# Designing a nanobody against an ESAT-6-like protein

The target is an ESAT-6-like protein from Eubacteriales, possibly one domain of a longer chain. The site consists of two helical stretches and the loop that joins them.

Target sequence: MAQGKIVVETSRLDSTAAQVERLADQYQSEYGSLFGTVRDLQNAWSGEDNVAFTNQIEGFRNDFQKMERLMRDYAAYLRKVAESYRTTQDNVAAKAKTLSQGS

Starting nanobody: QVQLQESGGGLVEAGGSLRLSCLGSGLISRIVLRGWFRQAPGKEREFVASIFTAIGLTNYADSVKGRFTISRDNAKNTVYLQMSSLKPEDTAVYYCAGMDLQKNTVWGQGTQVTVSS

Folding the sequences together gives this model.
Amino acid sequence: MAQGKIVVETSRLDSTAAQVERLADQYQSEYGSLFGTVRDLQNAWSGEDNVAFTNQIEGFRNDFQKMERLMRDYAAYLRKVAESYRTTQDNVAAKAKTLSQGS
Amino acid sequence: QVQLQESGGGLVEAGGSLRLSCLGSGLISRIVLRGWFRQAPGKEREFVASIFTAIGLTNYADSVKGRFTISRDNAKNTVYLQMSSLKPEDTAVYYCAGMDLQKNTVWGQGTQVTVSS
């Protein structure tokens, strides 16, 4: 029961980490597309880029990149927690096997 | 269907200030870029300022940078143009505009701004 619960918990952690990575990929694609659309629409009205507009875009891009990095860091953290649980389970199983053999 | 209505135009002395408002109604949620153009007599309509209302990204024509400020109040579906340090060459009919994702532009009726010496 305890060993089965640890396996279920690590499977959920790994699955959640994979899901967060997929969301980060989609987020990156969507904010990249957003800035393409923004530039395209503005050019239809004003005709050309300027430094002030480009600086604003770079500021927003940096903010989106920070959020994407946080998402990927969170996924990495979840995978580390899952590995810690697997290590604990292996140690418990190894100790139980040693005790069984000594009897 | 989107409708835009300007207000706040009038006569003002050079160096003065004026604030234009643009109220949006109808399917205003389809409009992603809002802004202002102006047309002086005998001239073509020219871009003045714009704002992406969701994220607040702004742009200005060089002739108005530092003097005009565009802003929005999304709760009221309203976009503003604060005009300061007005010059006689700012005299024009000012039109608010809105653009959807397909680059269709909707125009208001225009409001006259006259700057006297």
């Amino acid at each position: 029961m305890a060993q089965g619960k640890i396996v279920v918990e690590t499977s959920r952690l790994d699955s959640t980490a994979a899901q967060v990575e997929r969301l980060a990929d989609q987020y990156q694609s969507e904010y990249g597309s957003l800035f393409g659309t923004v530039r395209d629409l503005q050019n239809a009205w004003s005709g050309e880029d300027n430094v002030a507009f480009t600086n604003q875009i770079e500021g927003f891009r940096n903010d989106f990149q920070k959020m994407e990095r946080l998402m990927r860091d969170y996924a990495a953290y979840l995978r580390k927690v899952a590995e810690s649980y697997r290590t604990t389970q292996d140690n418990v199983a190894a100790k139980a096997k040693t005790l069984s053999q000594g009897s | 269907q989107v409708q835009l209505q300007e207000s706040g135009g009038g006569l003002v002395e050079a160096g003065g200030s004026l604030r234009l408002s643009c109220l949006g109604s109808g399917l205003i949620s389809r409009i992603v870029l809002r802004g202002w153009f102006r047309q002086a007599p005998g001239k073509e309509r020219e871009f003045v300022a714009s704002i992406f209302t969701a994220i607040g990204l702004t742009n200005y024509a060089d002739s108005v940078k530092g003097r005009f400020t565009i802003s929005r109040d999304n709760a009221k579906n309203t976009v503003y143009l604060q005009m300061s340090s007005l010059k006689p060459e700012d005299t024009a009919v000012y039109y608010c505009a809105g653009m959807d994702l397909q680059k269709n532009t909707v125009w208001g009726q225009g409001t006259q701004v006259t700057v006297s010496s």

Every structure here is computed, and every verdict on binding comes from a prediction of the interface, not a measurement. Residues are numbered sequentially along each chain, with no antibody numbering scheme. All edits are in the nanobody, and each mutant is compared with the current lead, initially the starting design.

## 1. Position 50

Problem: How does proline in place of Ser50, in CDR2, look for binding?

Solution: Poor; predicted binding deteriorates, and the edit is dropped. Serine hydrogen-bonds to target Gln42 and rests against target Trp45, while proline keeps only the latter contact. The binder's Asn59 and Thr105 also lose hydrogen bonds, so the rigid ring may be disturbing its surroundings.

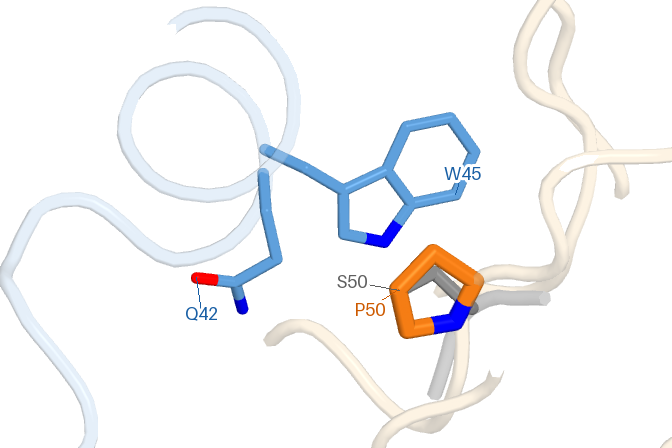
Proline in place of Ser50 near target Gln42 and Trp45, with the old side chain gray, the new one orange and target residues blue. Only one of the repeated predictions is pictured each time, with dashes for its possible hydrogen bonds; the discussion ignores those that don't recur across predictions.

## 2. Positions 35 and 98

Problem: With arginine in place of Gly35 and threonine in place of Gly98, would the nanobody lose grip on the target?

Solution: Yes, its predicted grip would loosen greatly, so the current lead stands. These glycines, in CDR1 and CDR3, just graze target Trp45. The mutant has no reliable modelled pose, perhaps because the added side chains occupy space the tryptophan needs.

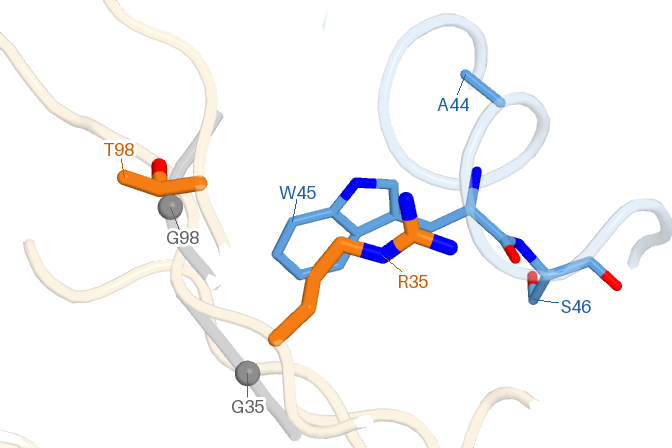
Arginine at 35 and threonine at 98, laid onto the earlier pose, with target Ala44, Trp45 and Ser46.

## 3. Positions 35 and 98

Problem: Is tyrosine in place of Gly35, with alanine in place of Gly98, a neutral change for binding?

Solution: No, it is predicted to be severely detrimental, and both glycines stay. Again no trustworthy pose emerges. Crowding near target Trp45 would explain both mutants, although neither shows which glycine matters more.

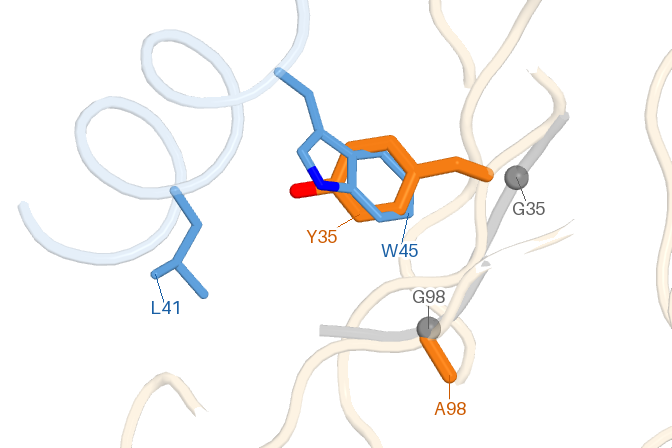
Tyrosine at 35 and alanine at 98, laid onto the earlier pose, with target Leu41 and Trp45.

## 4. Positions 59 and 105

Problem: Estimate whether phenylalanine in place of both Asn59 and Thr105 improves, impairs or maintains binding.

Solution: It likely impairs predicted binding, and is set aside. In CDR2, Asn59 hydrogen-bonds to target Asn50; in CDR3, Thr105 does so to target Trp45. The rings still touch the target but cannot make those bonds, and binder Leu57 loses contact with target Phe53 and Gln56. Either edit could be responsible.

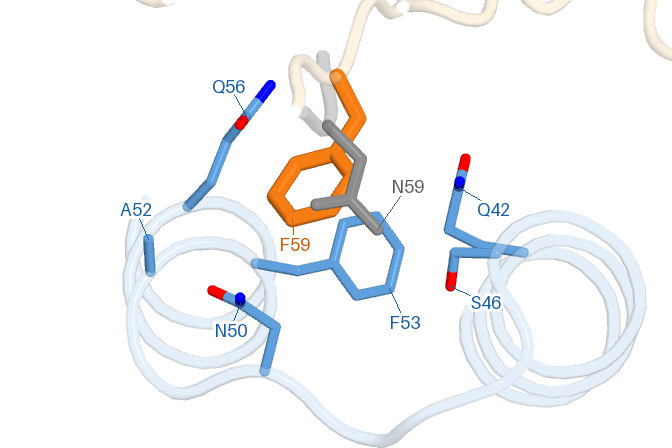
Phenylalanine in place of Asn59, with target residues including Gln42, Asn50 and Phe53.

## 5. Positions 56 and 57

Problem: How does tryptophan in place of Gly56, with isoleucine in place of Leu57, look for binding?

Solution: Promising: predicted binding improves, and this mutant becomes the current lead. Both edits lie in CDR2. Glycine skims target Gln56, and tryptophan only skims Gln56 and Phe60. Isoleucine keeps leucine's hydrophobic contacts with target Phe53 and Phe60. The contacts do not explain the gain.

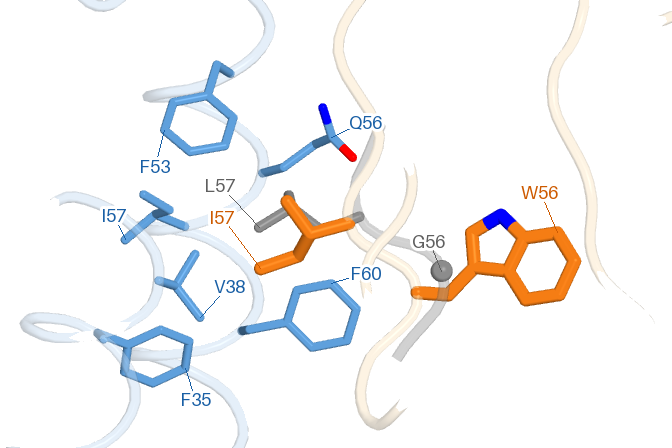
Tryptophan at 56 and isoleucine at 57, with target residues including Phe53, Gln56 and Phe60.

## 6. Position 99

Problem: If a mutant with alanine in place of Met99 were made, would it lose grip?

Solution: Yes, its modelled grip would loosen, so methionine stays. This CDR3 side chain lies against target Leu41 and Trp45, whereas alanine reaches only Trp45. Binder Lys103 also loses its salt bridge to target Asp40, and Thr105 its hydrogen bond to target Trp45. A methyl group seems too small to support this region.

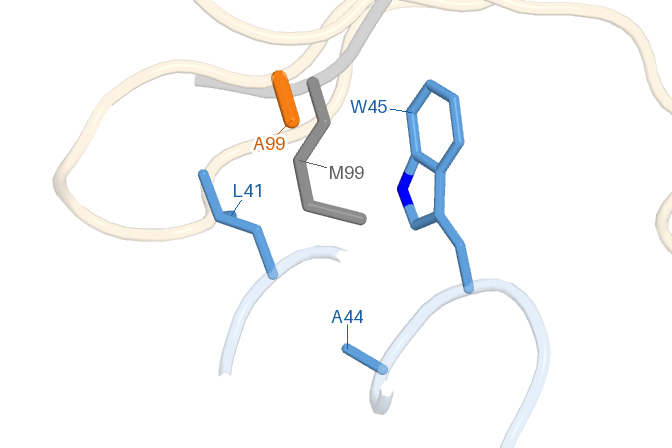
Alanine in place of Met99, with target Leu41, Ala44 and Trp45.

## 7. Position 33

Problem: Is lysine in place of Leu33, in CDR1, neutral as far as binding goes?

Solution: No, it is predicted to be beneficial, and joins the current lead. Leucine offers only nonpolar contact with target Leu41 and Trp45. Lysine still lies along Trp45, but adds a hydrogen bond to the backbone of target Leu41 and a salt bridge to target Glu48. A greasy stem with a charged tip appears to suit this mixed surface. Meanwhile, binder Ser50 trades target Gln42 for Glu48 as its hydrogen-bond partner.

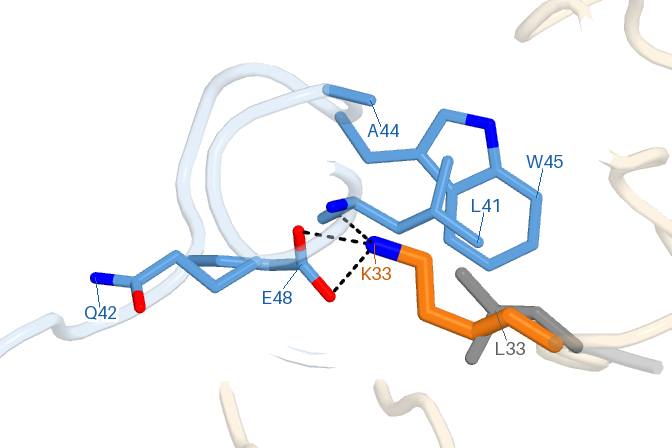
Lysine in place of Leu33, with target residues including Leu41, Trp45 and Glu48.

## 8. Positions 32 and 50

Problem: Estimate how alanine in place of Val32, with glycine in place of Ser50, affects binding.

Solution: It likely maintains predicted binding, and the current lead is retained. Shortening Val32 in CDR1 reduces contact with target Leu41. Glycine gives up the hydrogen bond to target Glu48 and most contact with Trp45. Binder Met99 now meets target Leu41, which may compensate.

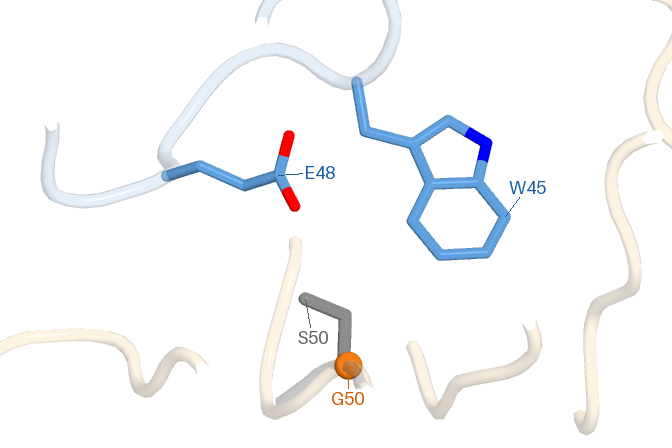
Glycine in place of Ser50, with target Trp45 and Glu48.

## 9. Position 101

Problem: How does serine in place of Leu101, in CDR3, look for binding?

Solution: Unremarkable, with predicted binding about the same; the edit is not kept. Leucine merely brushes target Thr37 and Leu41, and serine brushes Leu41 alone. There is probably little to lose at this edge of the interface.

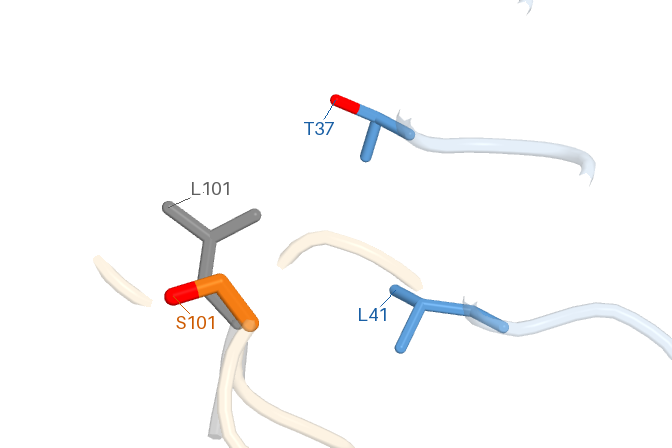
Serine in place of Leu101, with target Thr37 and Leu41.

## 10. Positions 50 and 57

Problem: Would glycine in place of Ser50, with threonine in place of Ile57, cost the nanobody its grip?

Solution: Yes, its predicted grip would loosen sharply, with no dependable pose, and both edits are dropped. In the current lead, binder Ile57 nestles among target Phe53, Gln56, Ile57 and Phe60, a largely hydrophobic patch. Since glycine at 50 is tolerated in mutant 8, suspicion falls on the smaller, polar threonine, though the combination may be the cause.

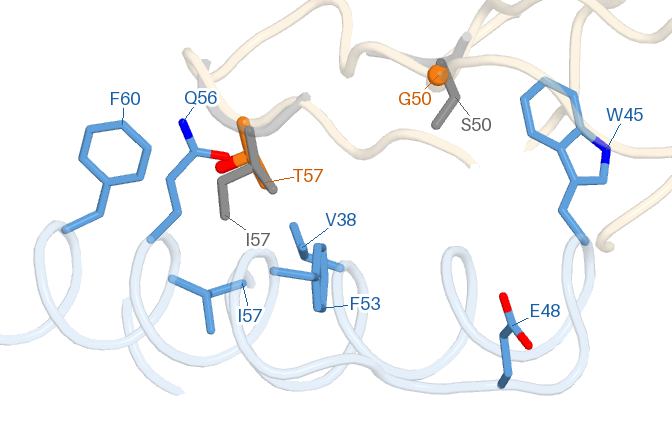
Glycine at 50 and threonine at 57, with target residues including Trp45, Phe53 and Phe60.

## 11. Positions 52 and 55

Problem: Is tryptophan in place of Phe52, with glycine in place of Ile55, a neutral change?

Solution: No, it is strongly detrimental to predicted binding, and is discarded. In CDR2, Phe52 contacts target Val38, Leu41 and Phe53; tryptophan loses Val38. Ile55 covers target Leu34, Phe60 and Phe64, while glycine holds no lasting contact. Uncovering this hydrophobic surface is a plausible cost, but the edits cannot be separated.

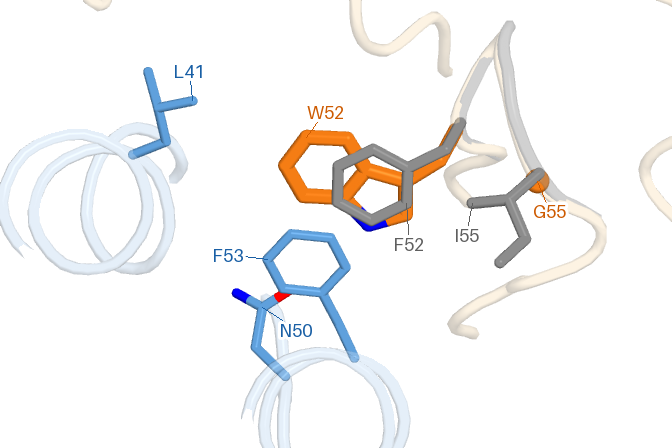
Tryptophan at 52 and glycine at 55, with the old binder laid onto the new pose, near target Leu41, Asn50 and Phe53.

## 12. Positions 50 and 101

Problem: Estimate the effect on binding of proline in place of Ser50, with serine in place of Leu101.

Solution: It likely impairs predicted binding, leaving the current lead unchanged. Proline gains contact with target Phe53 but cannot hydrogen-bond to Glu48, and binder Asn59 loses its hold on target Glu48 and Asp49. Serine at 101 scarcely meets the target and is neutral alone, which points to proline. Glycine also lacks the hydrogen bond, so backbone restriction is the likelier reason.

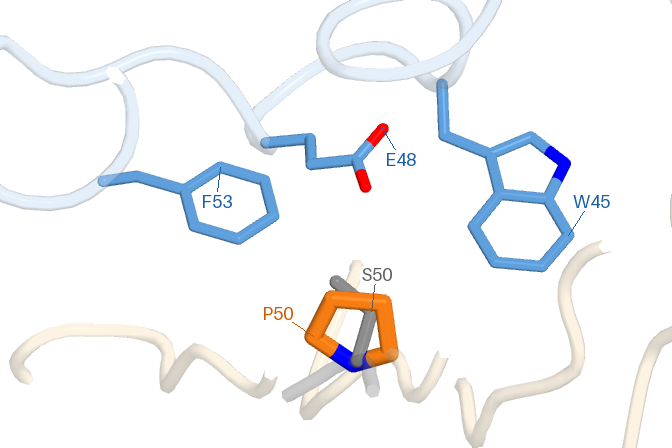
Proline in place of Ser50, with target Trp45, Glu48 and Phe53.

## 13. Positions 56 and 99

Problem: How does serine in place of Trp56, with isoleucine in place of Met99, look for binding?

Solution: Unremarkable, with modelled binding essentially unchanged; neither edit is carried forward. Serine, like tryptophan, only grazes target Gln56 and Phe60, suggesting that the large ring adds little. Isoleucine loses methionine's contact with target Ala44 but keeps Trp45, apparently supplying enough hydrophobic bulk.

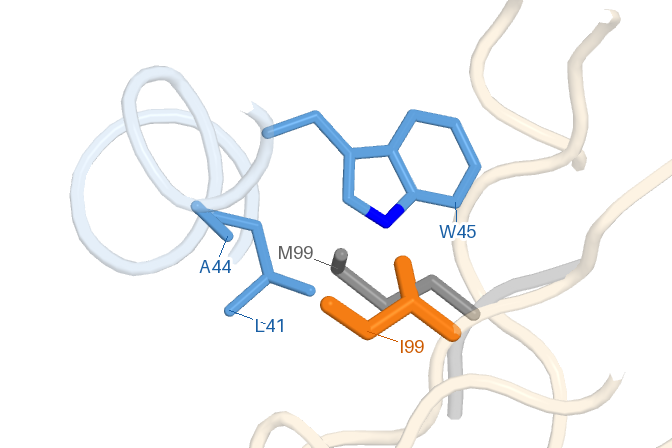
Isoleucine in place of Met99, with target Leu41, Ala44 and Trp45.

## 14. Positions 50 and 54

Problem: With methionine in place of Ser50 and phenylalanine in place of Ala54, would the nanobody lose grip?

Solution: No, its predicted grip would tighten, making this the current lead. Methionine gives up the hydrogen bond to target Glu48 but spans target Trp45 and Phe53. In the same CDR, alanine hardly reaches target Leu34, whereas phenylalanine lies across Leu34, Thr37 and Val38. Both plausibly bury more nonpolar surface, and neither can take sole credit.

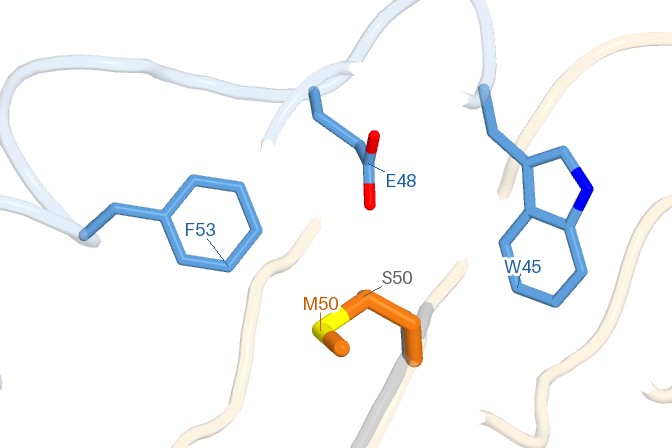
Methionine in place of Ser50, with target Trp45, Glu48 and Phe53.

## 15. Positions 33 and 57

Problem: Is leucine in place of both Lys33 and Ile57 neutral for binding?

Solution: No, it is predicted to be detrimental, and is not adopted. Leucine at 33 forfeits the salt bridge to target Glu48 and the hydrogen bond to the Leu41 backbone. Leucine at 57 exchanges target Phe53 for Val38. Mutant 7 suggests that losing lysine matters, though position 57 may contribute.

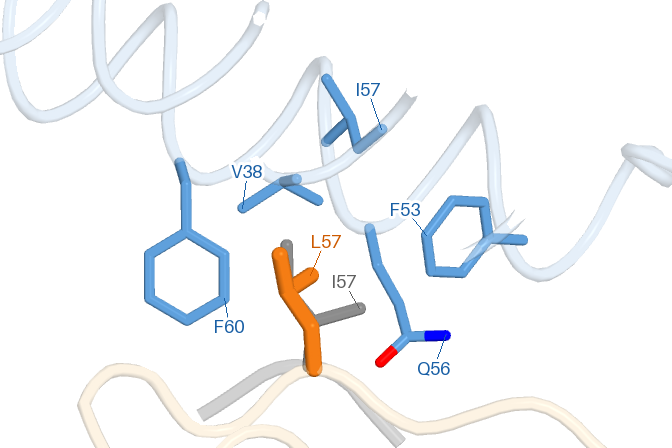
Leucine in place of binder Ile57, with target residues including Val38, Phe53 and Phe60.

## 16. Position 99

Problem: Estimate whether tryptophan in place of Met99 improves, impairs or maintains binding.

Solution: It likely impairs predicted binding severely, so methionine stays. Methionine fits against target Ala44 and Trp45, but the mutant yields no credible pose. The rigid double ring is probably too large for the space.

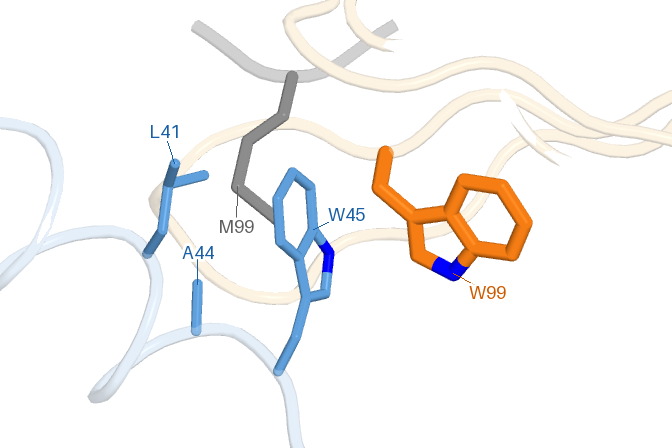
Tryptophan in place of Met99, with target Leu41, Ala44 and Trp45.

## What this target wants from a binder

The best design is mutant 14, carrying Lys33, Met50, Phe54, Trp56 and Ile57. Its modelled interface is confident, and its predicted binding is far better than the starting nanobody's.

Final sequence: QVQLQESGGGLVEAGGSLRLSCLGSGLISRIVKRGWFRQAPGKEREFVAMIFTFIWITNYADSVKGRFTISRDNAKNTVYLQMSSLKPEDTAVYYCAGMDLQKNTVWGQGTQVTVSS

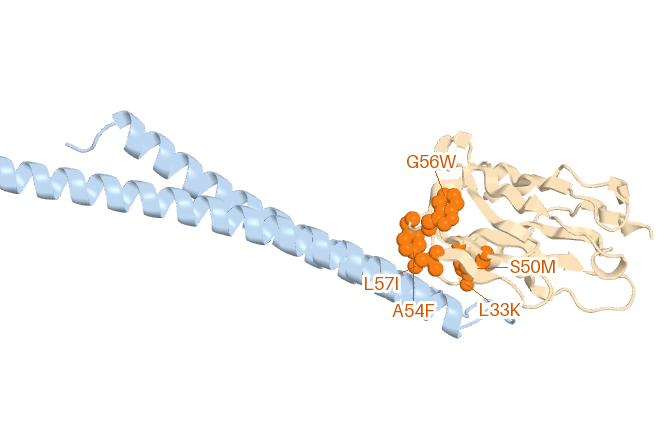
The whole final complex, with the target pale blue, the binder pale orange and side chains that differ from the start as orange spheres.

The predictions favor a roomy, largely hydrophobic cradle for target Trp45, formed by binder Phe37, Phe47, Met50, Ala97 and Met99, with glycines at 35 and 98. Position 99 does best with a medium-sized nonpolar residue, methionine or apparently isoleucine. Against the target's helices, they favor hydrophobic side chains in CDR2: Phe52, Phe54, Ile55 and Ile57.

Around the target's loop, they favor polar partners. The clearest is binder Lys33, reaching target Glu48 and the Leu41 backbone. Binder Asn59 and Thr105 hydrogen-bond to the target's Asp49 backbone and Trp45, respectively. Positions 56 and 101 appear tolerant.

The predictions disfavor proline at 50 and either alanine or tryptophan at 99. On the evidence of paired edits, they also disfavor filling both glycine positions, putting aromatic rings at both 59 and 105, and stripping hydrophobic bulk from 55 or 57.